# Designing a small binder for the UPF0122 protein GX395_02525

How can a small protein grip a surface that is both charged and greasy? The target, UPF0122 protein GX395_02525 from Bacillota, presents helices and loops where acidic and basic side chains lie among leucines and aromatic rings. A 92-residue binder has to complement both kinds of chemistry while holding its own shape.

Target sequence: MDDLARRALRYDFYGSLLTEKQRQYYDLYFQQDLSLGEISELQGISRTAVYDLLKRTDEALLQYEEKLGLVQKYLAGQAVFQELKQKLEALKEKTAVATGDHSGLNTEISDLWQQVGELLQKLEDSW

Starting binder: GEERRRREAEALERAAAEFRRRFDELKAEYRALGEDDPDVQEEFERRALEAFPEGEFLDYARARGYLPGVDEDDPADRERFVRRLIKSEWMQ

Co-folded model of the target and the binder:
Amino acid sequence: MDDLARRALRYDFYGSLLTEKQRQYYDLYFQQDLSLGEISELQGISRTAVYDLLKRTDEALLQYEEKLGLVQKYLAGQAVFQELKQKLEALKEKTAVATGDHSGLNTEISDLWQQVGELLQKLEDSW
Amino acid sequence: GEERRRREAEALERAAAEFRRRFDELKAEYRALGEDDPDVQEEFERRALEAFPEGEFLDYARARGYLPGVDEDDPADRERFVRRLIKSEWMQ
Repeated sequence: MDDLARRALRYDFYGSLLTEKQRQYYDLYFQQDLSLGEISELQGISRTAVYDLLKRTDEALLQYEEKLGLVQKYLAGQAVFQELKQKLEALKEKTAVATGDHSGLNTEISDLWQQVGELLQKLEDSW
Repeated sequence: GEERRRREAEALERAAAEFRRRFDELKAEYRALGEDDPDVQEEFERRALEAFPEGEFLDYARARGYLPGVDEDDPADRERFVRRLIKSEWMQ
């Protein structure tokens, strides 16, 4: 998963460091799926100039990631978060089986698991 | 049940690896003609779409864990995703 998904993440993280022209061309080509010819017509420059600008823009995004590593950190954190989420869900199921019917305590445990689930969702949404 | 799902996952992974090898061979052929030439890039895209059924691209993406926000029930969305995948693979 190092081509399309990583390209999108690099643009998400570093696109604000590009010039407005670089962002415009990159969006047209990769997000809106215009051809080099269509972009050339829209912008009034040669197809070769469009292609060269896209290549240099992509290289700049790669250099930002090489120096800053934000995409790699995001992906590593997502993997750890998903593993944590799975283990907590498994623990929740095992706790529910083992707890028995203690109405007051079961209510507190259920509330705690609800709160844990909400916190995990908020953390996932912030990434 | 579980053994069947495991064998199916392994078969899907083998198919994805085979697709990757065949795709890379085609890509290498066209890059040798001129990787800085936009005409060569566009011909590669056309040939890739002809050489591989849409489903092979989608199966490959699925096997690699892509989460594309692709509406697989929408033919236009599938086609756009495939073209974006090919463009991304070429620009490497």

Every structure and binding effect here comes from computation, and none is measured. Each mutant alters the binder and is compared with the best design so far.

## F23I, E72P and E79R

Problem: Suppose we introduce F23I, E72P and E79R. What happens to binding?

Solution: Predicted binding falls sharply. None of these binder positions touches the target steadily before or after, so the contacts do not explain the loss.

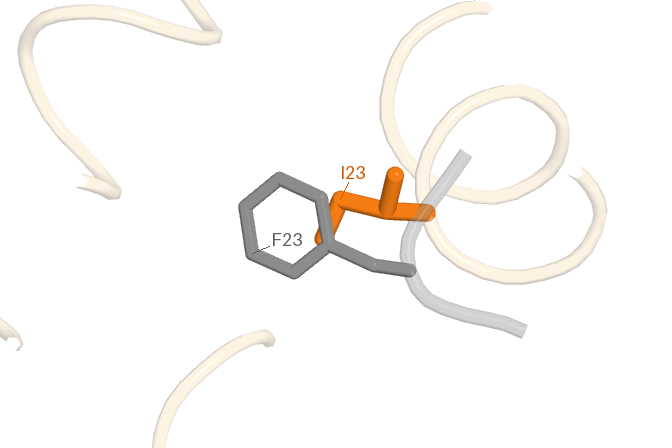
F23I, with no target residue near enough to draw; close-ups show the old side chain in gray, the new in orange and target residues in blue. Throughout, dashed lines are the polar contacts of just the one model drawn; some don't hold up in repeat predictions, and the text doesn't count them.

## E35A, Y66W and P75A

Problem: Would we regret ordering E35A, Y66W and P75A?

Solution: Not really; predicted binding is about the same, and the starting design stays. In a binder loop, Trp66 keeps the tyrosine's contact with target Leu4 and Ala5 and also reaches Met1. Binder Ala35 retains the hydrogen bond to target Tyr51, which uses the binder's backbone. Position 75 stays out of contact.

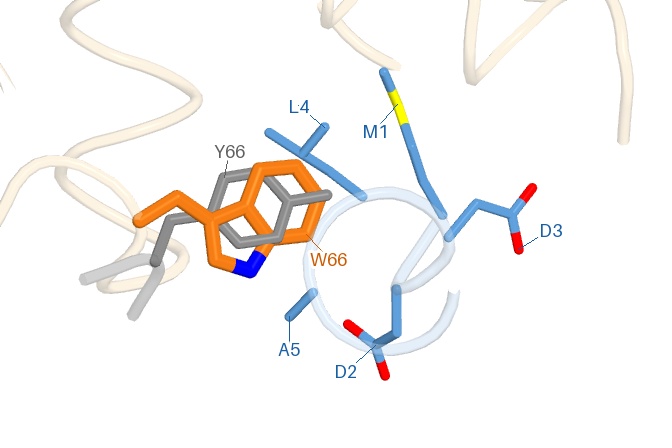
Y66W beside target Met1, Asp3, Leu4 and Ala5.

## A61G, Y66W, P75A and Q92S

Problem: How would A61G, Y66W, P75A and Q92S affect the interaction?

Solution: They are predicted to strengthen it, and all four are carried forward. At the binder's tip, Gln92 only grazes target Asp3 and Arg7, whereas Ser92 hydrogen-bonds to Arg7. Binder Pro38 gains a backbone hydrogen bond to target Arg47. Trp66 rests against target Leu4 alone, and binder positions 61 and 75 make no steady contact. The short hydroxyl side chain may suit Arg7, but its contribution is not isolated.

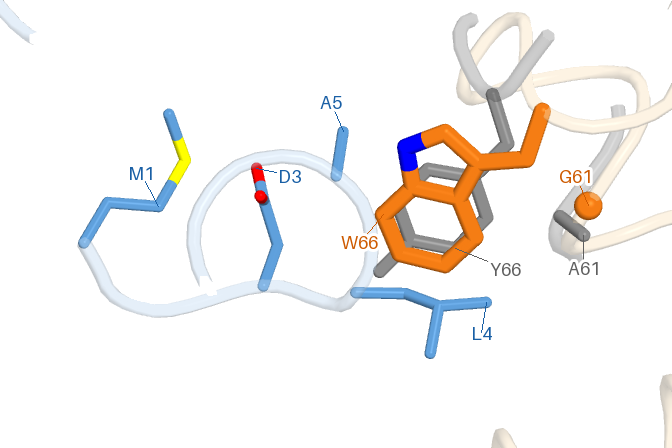
Y66W and A61G with target Met1, Asp3, Leu4 and Ala5.

## P38M, F81Y and K87A

Problem: Do P38M, F81Y and K87A do anything to binding?

Solution: Yes, they greatly weaken it in the prediction. In the binder's fourth helix, Lys87 forms a salt bridge with target Asp33, hydrogen-bonds to the backbone of Tyr29 and Leu34, and lies against Tyr29 and Phe30. Alanine retains contact only with Tyr29. Binder Met38 touches target Leu36 and Arg47 but gives up the proline's contact with Thr48 and Tyr51, while binder Asp39 and Glu42 lose their salt bridges to Arg47. Binder Tyr81 still meets target Leu4. The lost charge pairs are a plausible cause.

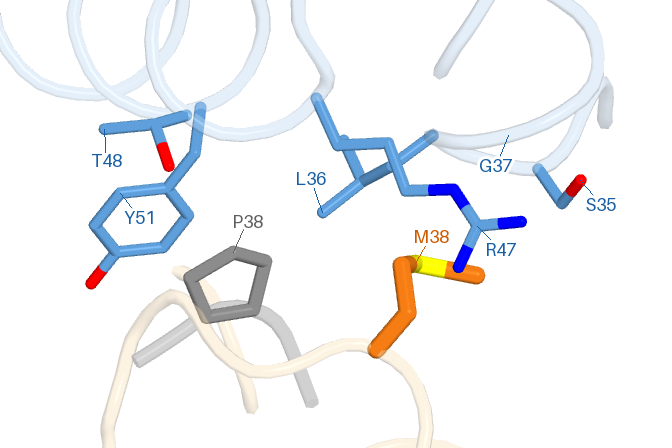
P38M near target Leu36, Arg47, Thr48 and Tyr51.

## Q41H, E42P, R84E and S92R

Problem: How would binding shift with Q41H, E42P, R84E and S92R?

Solution: It would likely weaken greatly, and the model finds no reliable arrangement of the complex. Beforehand, binder Gln41 hydrogen-bonds to target Tyr29, Glu42 pairs with target Arg47, Arg84 bonds to the target backbone at Phe30 and Gln31, and Ser92 bonds to target Arg7. Proline may disrupt the binder's second helix, and Arg92 may repel target Arg7.

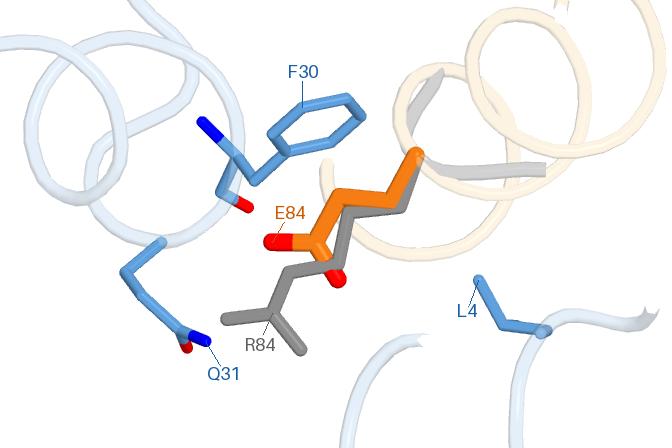
R84E, overlaid on the earlier complex, near target Leu4, Phe30 and Gln31.

## D37E, Q41N and S88K

Problem: Are D37E, Q41N and S88K an upgrade over the best design so far?

Solution: No, they are a large predicted downgrade, with no dependable placement on the target. Binder Ser88 sits against target Arg7 and hydrogen-bonds to it, so a long, positive lysine could crowd and repel that partner. Binder Asn41 may be too short to reach target Tyr29, and the original Asp37 only brushes target Tyr51.

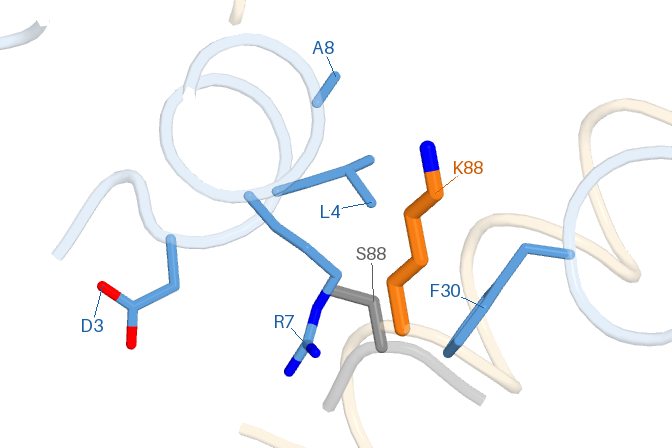
S88K near target Asp3, Leu4, Arg7 and Phe30.

## D36Q, P38L and R83E

Problem: If we introduce D36Q, P38L and R83E, what happens to binding?

Solution: It is predicted to drop steeply, leaving the new contacts uncertain. Binder Asp36 pairs with target Lys55, and binder Arg83 with target Asp33. The changes neutralize the first charge and reverse the second, probably setting acid against acid. Leucine also replaces the compact binder proline that fits against target Arg47, Thr48 and Tyr51.

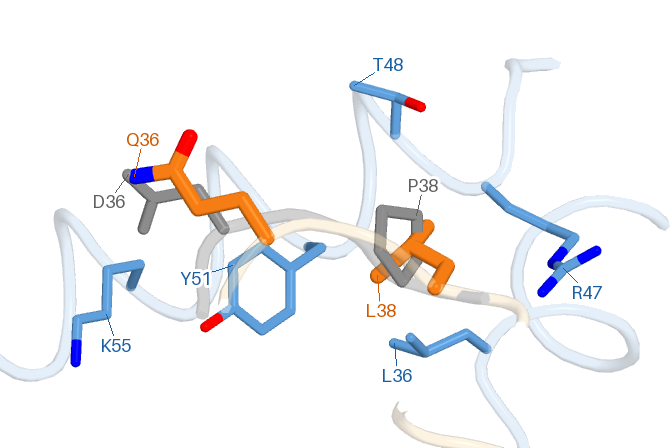
P38L and D36Q near target Arg47, Thr48, Tyr51 and Lys55.

## R84T and K87Y

Problem: Would ordering R84T and K87Y be a cause for regret?

Solution: Probably; predicted binding is much worse, and no convincing complex emerges. Binder Arg84 and Lys87 both donate hydrogen bonds to the target backbone between Tyr29 and Leu34. Threonine has little reach, and tyrosine lacks the charge to pair with target Asp33. Either could contribute.

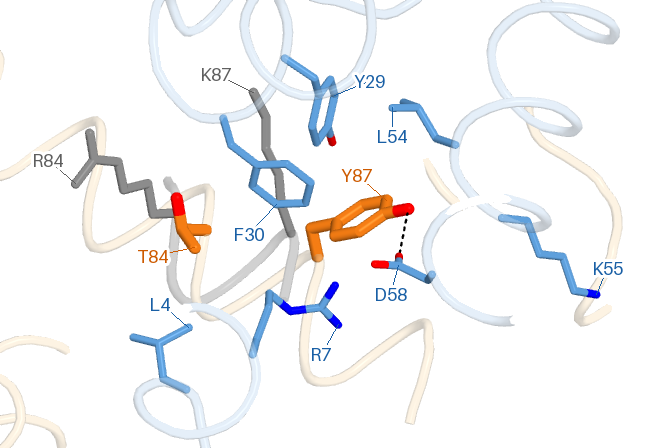
K87Y and R84T with target Leu4, Arg7, Tyr29 and Phe30.

## E79K and R84L

Problem: How would E79K and R84L alter the interaction?

Solution: They are expected to strengthen it, and both join the best design so far. Binder Leu84 trades the arginine's hydrogen bonds to target Phe30 and Gln31 for nonpolar contact with Leu4 and Phe30. Leucine plausibly covers this greasy patch better than a charged group or a short threonine can. Binder Lys79 makes no steady contact, though an indirect contribution remains possible.

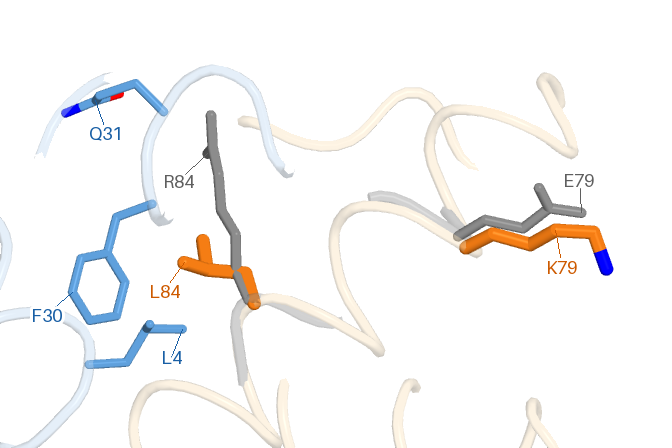
R84L and E79K with target Leu4, Phe30 and Gln31.

## D37E, D39E, Y60L and K87I

Problem: Do D37E, D39E, Y60L and K87I affect binding at all?

Solution: Yes, predicted binding is far weaker, and the binder's position becomes uncertain. Isoleucine cannot reproduce the bonds from binder Lys87 to target Asp33 and the nearby backbone. Binder Glu39 keeps the charge that pairs Asp39 with target Arg47, but alters its reach. Binder Asp37 and Tyr60 have little or no target contact to lose.

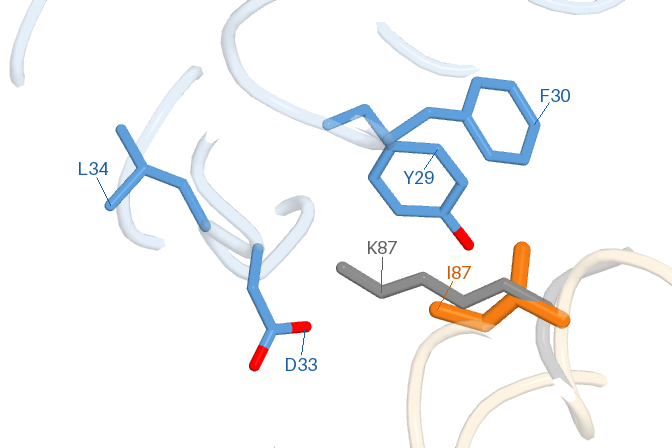
K87I, overlaid on the earlier complex, near target Tyr29, Phe30, Asp33 and Leu34.

## E42L and M91E

Problem: How would binding shift if the binder took on E42L and M91E?

Solution: It would likely weaken a great deal; the model cannot place this mutant reliably. Binder Met91 nestles among target Arg7, Phe30, Leu54, Lys55 and Asp58. Glutamate would put a charge beside nonpolar groups and another acid, which is probably costly. Binder Leu42, meanwhile, cannot form the salt bridge with target Arg47.

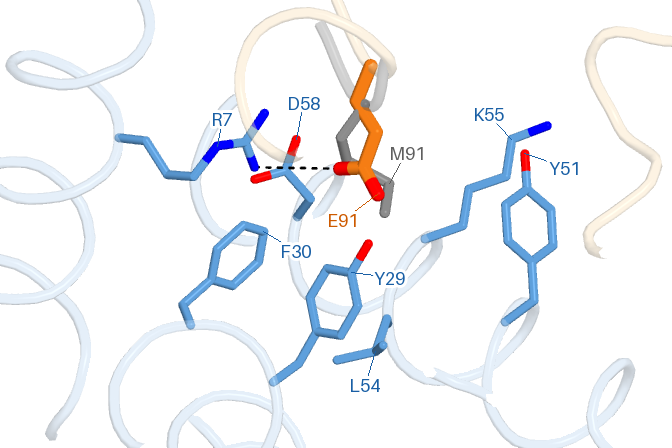
M91E among target Arg7, Phe30, Leu54, Lys55 and Asp58.

## E35A, Q41V and E45I

Problem: Do E35A, Q41V and E45I improve on the best design so far?

Solution: Yes, they are a predicted upgrade, and all three are kept. In the binder's second helix, Val41 exchanges the glutamine's hydrogen bond to target Tyr29 for close contact with Leu36 and Tyr51. Binder Glu42 now also touches target Leu36 and bonds to its backbone. Binder Ala35 loses the backbone bond to target Tyr51, and Ile45 just grazes target Tyr29. A compact hydrophobic group at 41 may let the helix settle in, although the changes share the credit.

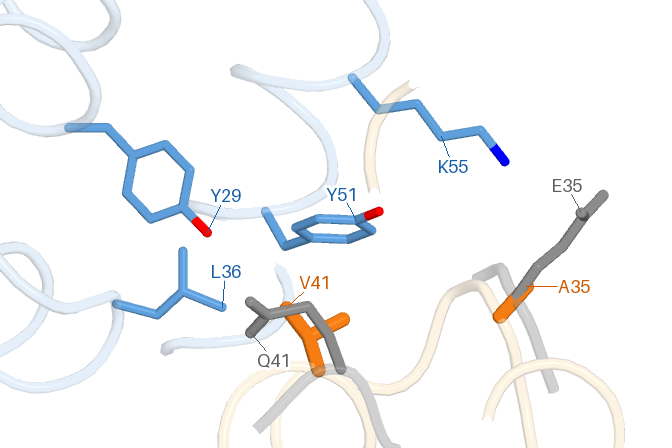
Q41V and E35A with target Tyr29, Leu36, Tyr51 and Lys55.

## D39N, L84E and S88G

Problem: Suppose we make D39N, L84E and S88G. What happens to binding?

Solution: Predicted binding decreases greatly, with no trustworthy complex. Binder Asn39 lacks the charge for target Arg47, and Glu84 would bring an acid to target Leu4 and Phe30. Binder Gly88 removes the hydroxyl that bonds to target Arg7 and may loosen the helix.

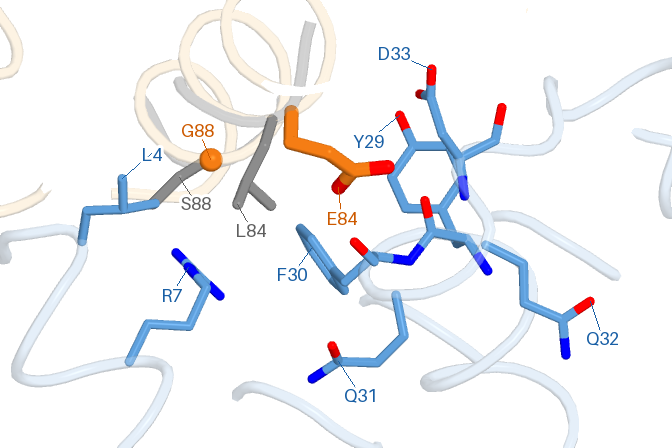
S88G and L84E, overlaid on the earlier complex, near target Leu4, Arg7 and Phe30.

## D39A, V41A, R64I and R83L

Problem: Would we be sorry to have ordered D39A, V41A, R64I and R83L?

Solution: Probably; binding is predicted to be far worse, and the fit is unresolved. Binder Asp39, Arg64 and Arg83 pair with target Arg47, Asp3 and Asp33, respectively, and their nonpolar replacements cannot. Binder Ala41 also offers less surface to target Leu36 and Tyr51 than valine does.

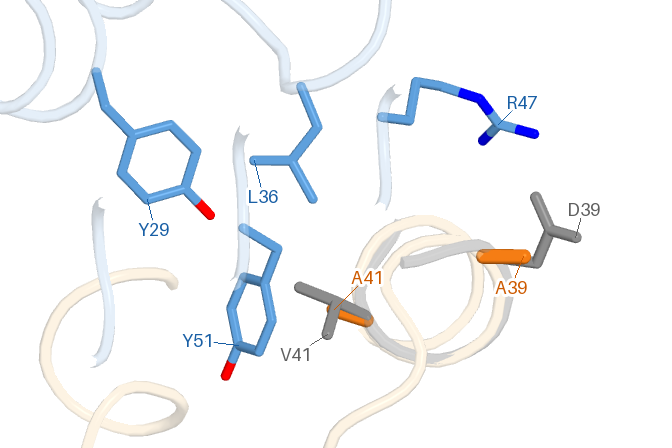
V41A and D39A, overlaid on the earlier complex, near target Leu36, Arg47 and Tyr51.

## D39Y, K87I and M91F

Problem: What would D39Y, K87I and M91F do to the interaction?

Solution: They would weaken it greatly in the model, and the binder moves to another surface. Binder Tyr39 meets target Tyr74, Ile87 meets target Leu84 and Leu88, and Phe91 meets target Phe81, Lys85 and Leu88. The original pairings with target Arg47 and Asp33 vanish, suggesting that those charges help select the site.

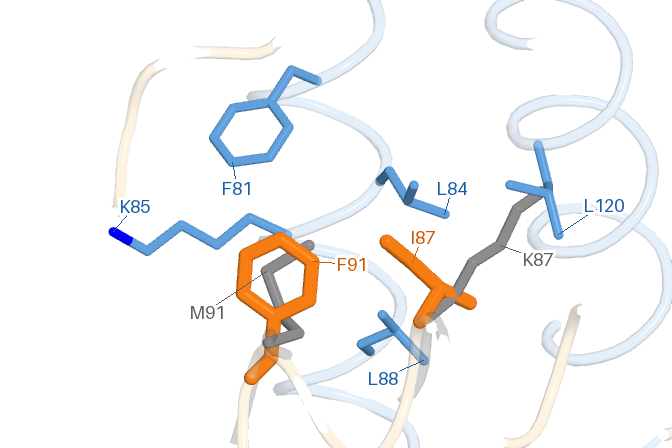
M91F and K87I, with the old binder overlaid on the new complex, near target Phe81, Leu84, Lys85 and Leu88.

## R80K and K87Y

Problem: Do R80K and K87Y make any difference to binding?

Solution: Yes, they weaken predicted binding greatly. Binder Tyr87 still lies against target Tyr29 and Phe30, but loses the lysine's backbone hydrogen bonds and its salt bridge with Asp33. Binder Lys80 hydrogen-bonds to target Gln31, which the arginine only skims. Elsewhere, binder Arg64 parts from target Asp3. Nonpolar contact at 87 appears insufficient without the charged tip.

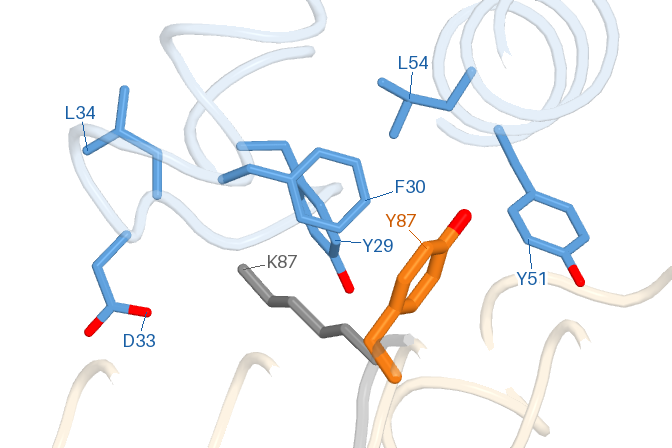
K87Y beside target Tyr29, Phe30, Asp33 and Leu34.

## R20H, D36N and S88P

Problem: How would binding respond to R20H, D36N and S88P?

Solution: It would likely become much weaker, and the model gives no firm placement. Binder Pro88 lacks the serine hydroxyl for target Arg7 and may bend the fourth helix. Binder Asn36 cannot form a salt bridge with target Lys55, and His20 shortens a side chain that touches target Met1.

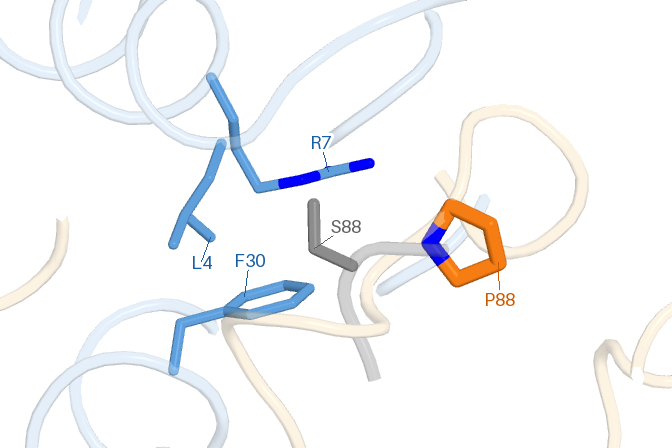
S88P, overlaid on the earlier complex, near target Leu4, Arg7 and Phe30.

## What this target wants from a binder

The best design overall carries E35A, Q41V, E45I, A61G, Y66W, P75A, E79K, R84L and Q92S. Its predicted binding is far better than the starting design's, and its interface is modelled with confidence.

Final binder: GEERRRREAEALERAAAEFRRRFDELKAEYRALGADDPDVVEEFIRRALEAFPEGEFLDYGRARGWLPGVDEDDAADRKRFVRLLIKSEWMS

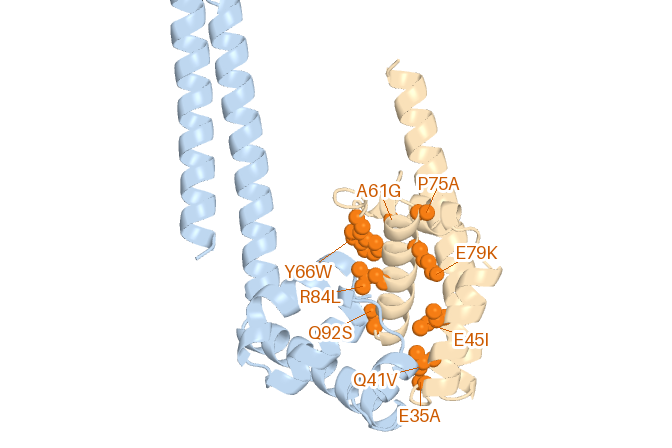
The final complex, with the target pale blue, the binder pale orange and side chains that differ from the start as orange spheres.

The predictions favor nonpolar contacts bordered by matched charges, carried mainly by the binder's second and fourth helices. Since changes come in groups, individual preferences are inferences.

For the nonpolar contacts, they favor binder Leu84 against target Leu4 and Phe30, Val41 against target Leu36 and Tyr51, and Met91 among target Phe30, Tyr51 and Leu54. Binder Pro38 fits by target Arg47 and Thr48, aromatic rings at 66 and 81 cover target Leu4, and binder Trp90 meets target Tyr51.

For the polar contacts, they favor acids at binder 39 and 42 for target Arg47, and at 36 for target Lys55. Binder Arg64 and Arg83 answer target Asp3 and Asp33, while small hydroxyl side chains at 88 and 92 suit target Arg7. Binder Lys87 combines a salt bridge, backbone hydrogen bonds and nonpolar contact, and every mutant replacing it is predicted to bind far worse.

The predictions disfavor removing or reversing these charges, placing acids at binder 84 or 91, adding positive side chains beside target Arg7, and introducing proline at binder 42 or 88.